Target, a DUF6756 family protein from Pseudomonas: MTDTDFTLPEELSKAFEDQGISYEEPTRKIEILSEIQAKFIIGNPRAWWISLSTAPTVRTFHDNTGHLHLCKLAPDHSGDIWFIIDEDNEEKLIFSAPLNKIPSVLENCRFFEYYMVDKDLKWIIAENDHGDLLLSQADSTQPLITP

Starting design, a 67-residue minibinder: MSEAEERQRAILYRRMRDGLIARLGADPERADRMVDRFLARNGSAETVREVLRLSRPAFRRFIRALA

The site combines target loops (His62 to Thr65, Glu87 to Asn89, Cys109 to Glu113, and Asp129 and His130) with helical His67 and Glu107 and strand residue Glu127. It mixes acidic side chains with histidine and phenylalanine rings, and the binder meets it mainly through helices 1 and 4. Nothing here is measured in the laboratory: the structures are predicted, and each effect is judged from the computed interface.

Trial 1 makes the replacement Arg56Tyr in binder helix 4, and the design ranks far worse than the start. Arg56 forms a salt bridge with target Glu127, hydrogen-bonds to Asn64 and His67, and packs against both of these and Phe111. The variant cannot be placed with confidence, but a rigid, neutral ring is plausibly a poor substitute for a flexible cation.

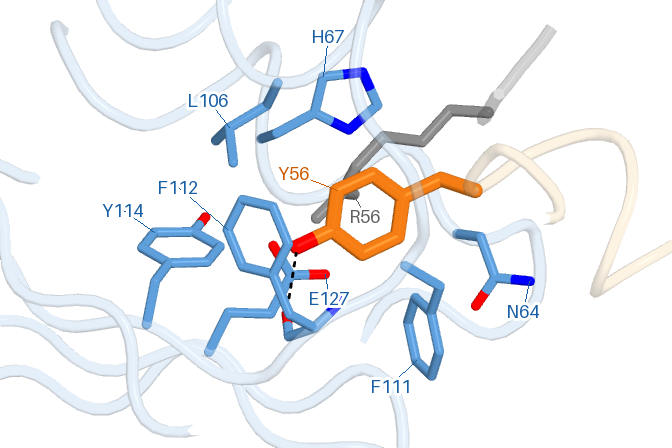
Arg56Tyr near target Asn64, His67, Phe111 and Glu127, with the old side chain gray, the new one orange and target residues blue. The close-ups each come from a single predicted structure, whose polar contacts are dashed; a bond that most other predictions lack is treated as absent in the text.

Trial 2 tests Arg15Asn in helix 1, and predicted affinity falls. Arg15 rests against target Phe111. No reliable binding mode emerges for the variant, whose short, polar side chain probably offers the ring too little nonpolar surface.

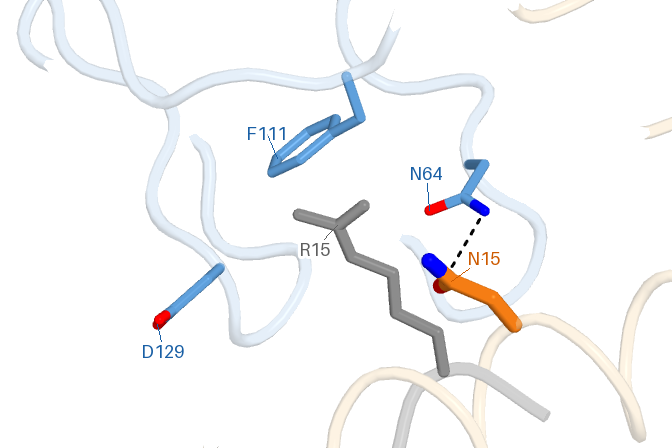
Arg15Asn with target Asn64, Phe111 and Asp129.

In trial 3, Arg56Gln lowers predicted affinity sharply. Glutamine can donate hydrogen bonds, but it is shorter than arginine and has no charge to pair with target Glu127. That is a likely cause, although the variant's placement is too uncertain to confirm it.

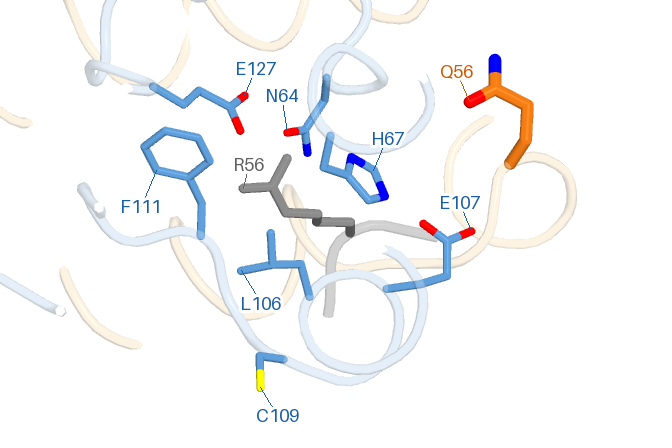
Arg56Gln, laid onto the earlier design's pose, with target Asn64, His67, Phe111 and Glu127.

Trial 4 introduces Arg15Ala, which ranks worse. Alanine removes most of the side chain that lies against target Phe111, and the predicted complex becomes uncertain. Together with the asparagine result, this suggests a need for bulk. The starting design remains the current lead.

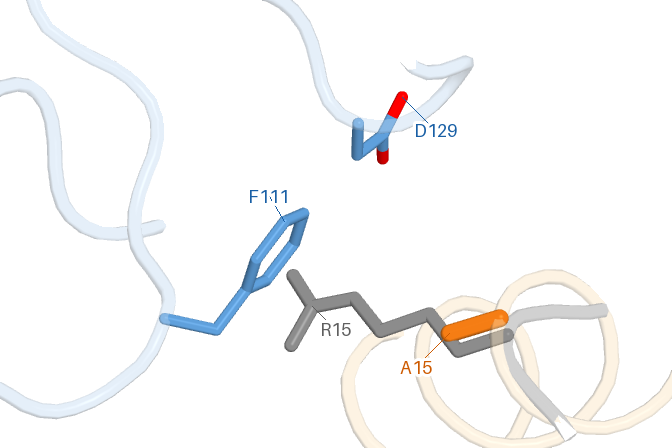
Arg15Ala with target Phe111 and Asp129.

With Ile11Arg in helix 1, trial 5 raises predicted affinity. Ile11 only grazes target Asp129, whereas Arg11 forms salt bridges with Glu87 and Asp129 and packs against Phe111. A long cation appears well suited to this acidic patch beside a ring. Elsewhere, binder Arg15 gains a hydrogen bond to target Asn64, and binder Arg14 loses one to His130. This variant becomes the current lead.

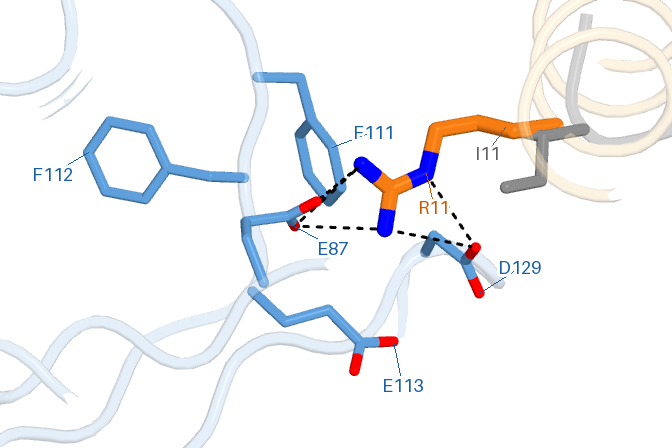
Ile11Arg with target Glu87, Phe111, Glu113 and Asp129.

Trial 6 repeats Arg56Gln on the current lead, and it ranks far worse. Arg56 still bonds to target His67 and Glu127 in the lead, while the variant has no dependable pose. The added salt bridges from binder Arg11 evidently do not compensate.

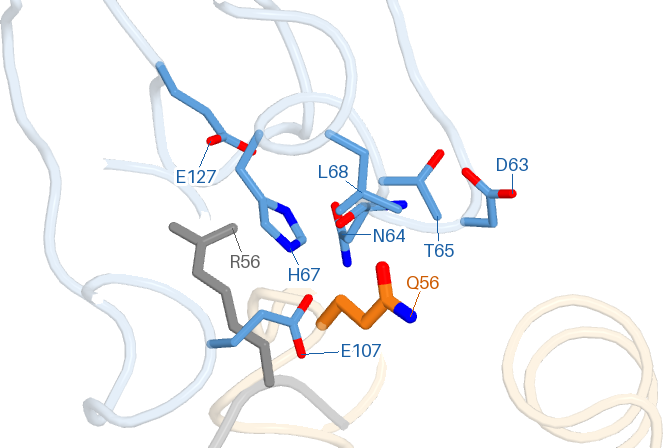
Arg56Gln with target Asn64, His67, Glu107 and Glu127.

Trial 7 retests Arg56Tyr, and predicted affinity falls steeply. The binder again lacks a convincing placement. Tyrosine's hydroxyl and ring seem unable to stand in for arginine's pairing with target Glu127 and its fit against His67 and Phe111.

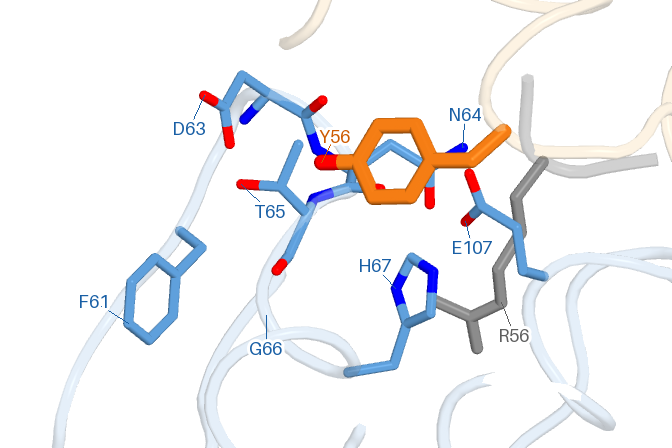
Arg56Tyr, laid onto the earlier design's pose, with target Asp63, Asn64, Thr65 and His67.

Arg11Glu, in trial 8, ranks far below the current lead. It puts a negative charge where arginine pairs with target Glu87 and Asp129. Repulsion is the natural inference, though the modelled complex is too doubtful to show it.

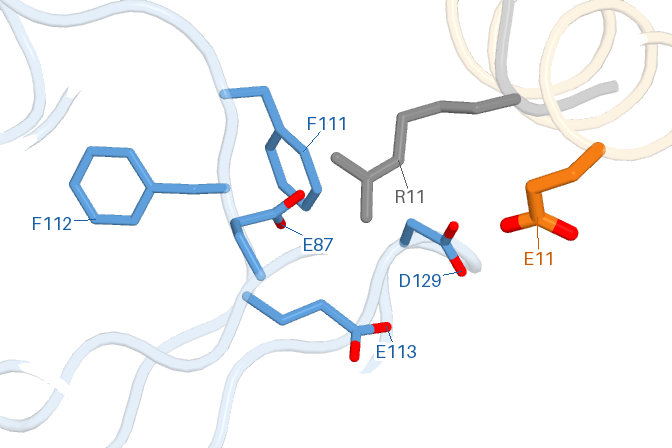
Arg11Glu, laid onto the earlier design's pose, with target Glu87, Phe111 and Asp129.

Trial 9 makes Leu52Phe in helix 3, and the design ranks worse. Leu52 only brushes target Arg110 and Phe111, and the larger ring keeps just the marginal contact with Arg110. Binder Arg15 also loses its hydrogen bond to target Asn64. These small differences do not clearly explain the result.

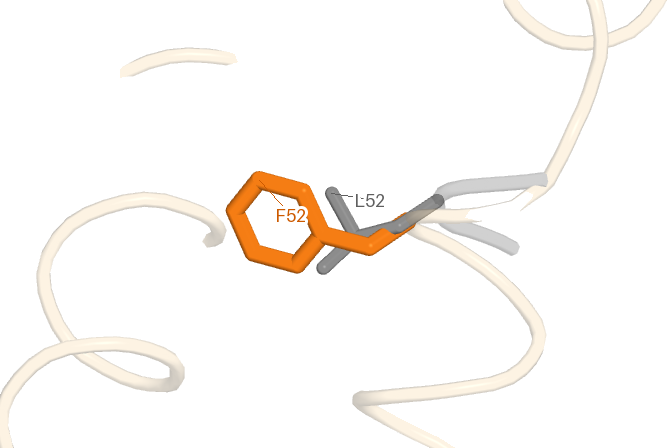
Leu52Phe, with no target residue close enough to be drawn.

In trial 10, Arg56Ser brings a large fall in predicted affinity. The variant's position on the target is unresolved. Serine is neutral and very short, so it presumably gives up both the salt bridge to target Glu127 and the packing against His67 and Phe111.

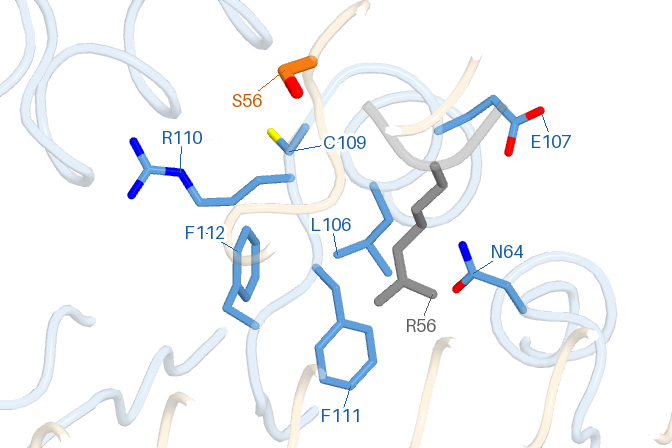
Arg56Ser, laid onto the earlier design's pose, with target Asn64, Glu107, Cys109 and Phe111.

Trial 11 tests Arg15Leu, and predicted affinity rises. Leucine keeps the packing against target Phe111 while giving up arginine's hydrogen bond to Asn64. Read alongside asparagine and alanine, both tried on the starting design, this suggests that the position needs a sizeable nonpolar surface more than a charge. Leu15 joins Arg11 in the current lead.

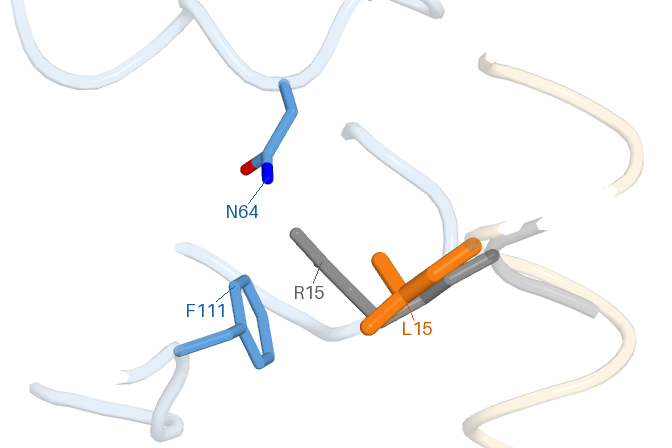
Arg15Leu with target Asn64 and Phe111.

Trial 12 introduces Arg14Met in helix 1, which ranks far worse. Arg14 forms a salt bridge with target Asp129, hydrogen-bonds to its backbone and lies against His130. Methionine keeps much of the length but cannot supply those polar bonds, which may be why no trustworthy pose results.

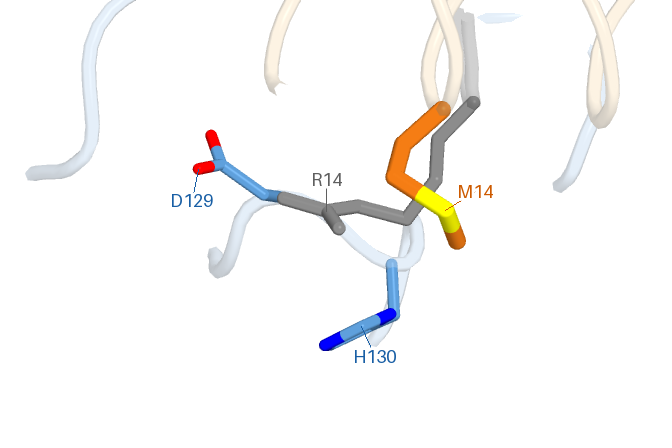
Arg14Met with target Asp129 and His130.

Pro57Arg in helix 4, the replacement in trial 13, ranks better. Proline simply packs against target Glu107. Arginine retains that contact and adds a backbone-to-backbone hydrogen bond with Glu107 and a hydrogen bond to Asn108. Unlike proline, it has a backbone NH to donate, and its charge suits the acidic neighbor, so either feature may help. Other contacts shift too: binder Arg11 gains a hydrogen bond to the target Phe111 backbone, while binder Arg56 and Arg60 lose theirs to Asn64. Arg57 is carried forward.

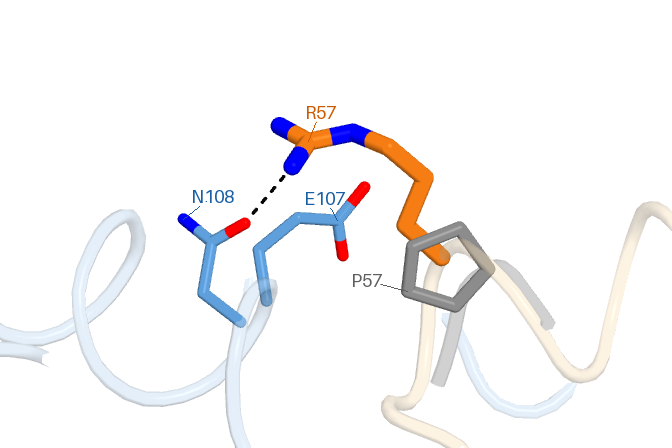
Pro57Arg with target Glu107 and Asn108.

In trial 14, Asp18Asn in helix 1 raises predicted affinity. In the current lead, Asp18 makes only faint contact with target His62. Asn18 hydrogen-bonds to the backbones of target Asp129 and His130, packs against His130, and forms a backbone-to-backbone bond with Asp63. The amide can donate hydrogen bonds where a carboxylate cannot, and removing a negative charge probably helps near these acids. Binder Ile21 and Ala22 gain contacts with target His62, although binder Arg11 and Arg14 lose hydrogen bonds to the target backbone. The variant becomes the current lead.

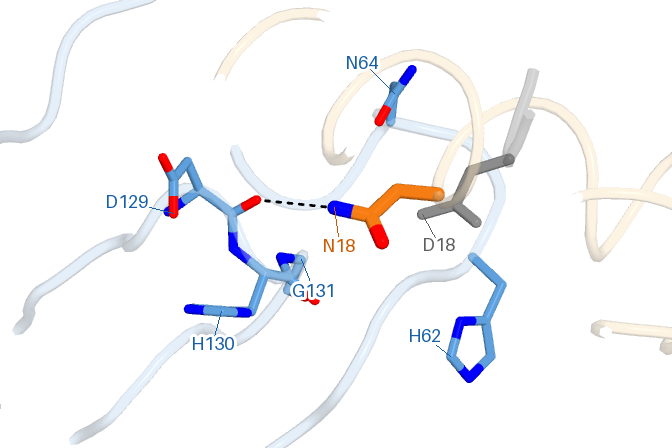
Asp18Asn with target His62, Asn64, Asp129 and His130.

Trial 15 makes Arg14Lys, and predicted affinity falls. Lysine keeps both the salt bridge to target Asp129 and the packing against Asp129 and His130, so the local contacts do not explain the drop. Contacts rearrange elsewhere: binder Leu15, Asn18 and Ile21 lose interactions with the target's His62 to Asn64 stretch, while binder Arg56 and Arg60 regain hydrogen bonds to Asn64. Since lysine costs less than methionine did on an earlier lead, charge probably matters, with arginine's broader head perhaps seating the helix better.

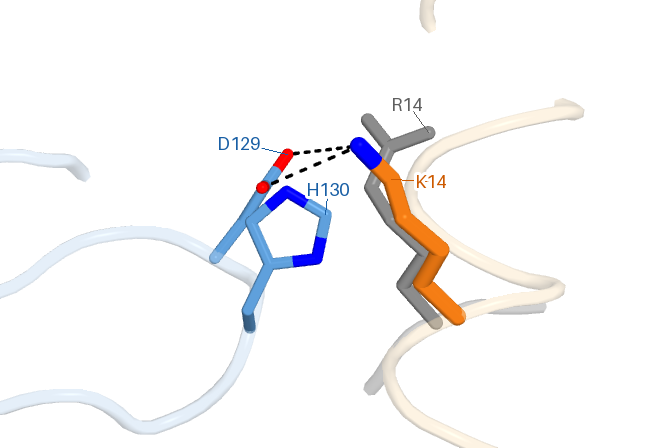
Arg14Lys with target Asp129 and His130.

With Arg56Met, trial 16 ranks worse than the current lead. Methionine still packs against target His67, Glu107 and Phe111 and keeps the backbone bond to Cys109. It loses the Glu127 salt bridge, the hydrogen bonds to His67 and the Phe112 backbone, and the contact with Leu106. The drop is milder than with tyrosine, glutamine or serine, though those were tried on earlier leads. A long, flexible, nonpolar chain appears to fill part of arginine's role, and Arg56 is retained.

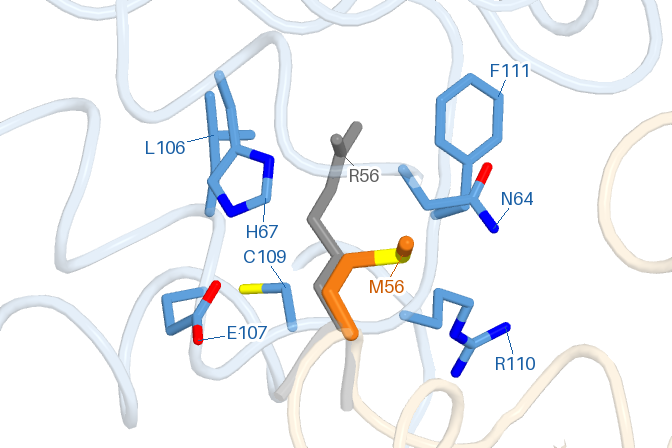
Arg56Met with target Asn64, His67, Glu107 and Phe111.

The best design overall comes from trial 14 and carries Ile11Arg, Arg15Leu, Asp18Asn and Pro57Arg. It ranks far better than the start, and its interface is predicted with confidence.

Final design: MSEAEERQRARLYRLMRNGLIARLGADPERADRMVDRFLARNGSAETVREVLRLSRRAFRRFIRALA

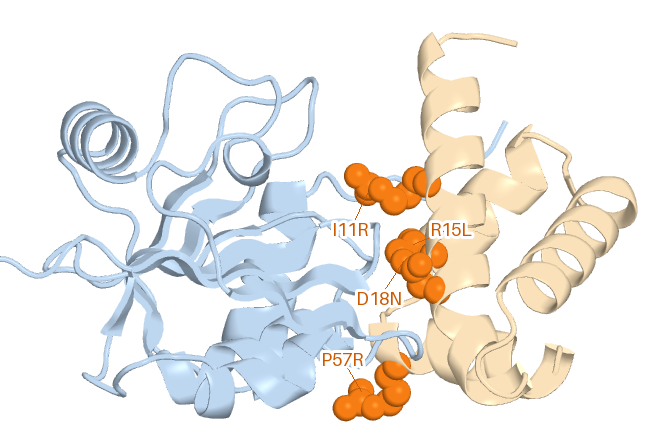
The whole final complex, with the target pale blue, the binder pale orange and the side chains that differ from the start as orange spheres.

The predictions favor a binder that meets this target's acids with arginines. Binder Arg56 is central, reaching target Glu127 while lying against His67 and Phe111, and every replacement tried there ranks worse. On helix 1, binder Arg11 pairs with target Glu87 and Asp129, and binder Arg14 pairs with Asp129 beside His130, where even lysine falls short. Binder position 57 favors arginine over proline next to target Glu107 and Asn108. Binder Arg53 and Arg60 also form modelled salt bridges, with target Asp5 and Glu107 respectively, but neither is tested.

Among these charges, the predictions favor a sizeable hydrophobic side chain such as leucine at binder position 15, against target Phe111, and a neutral amide at position 18, beside the backbone of target Asp129 and His130. They disfavor acidic residues at binder positions 11 and 18, small side chains at 15, phenylalanine at the peripheral position 52, and the loss of arginine at 14 or 56.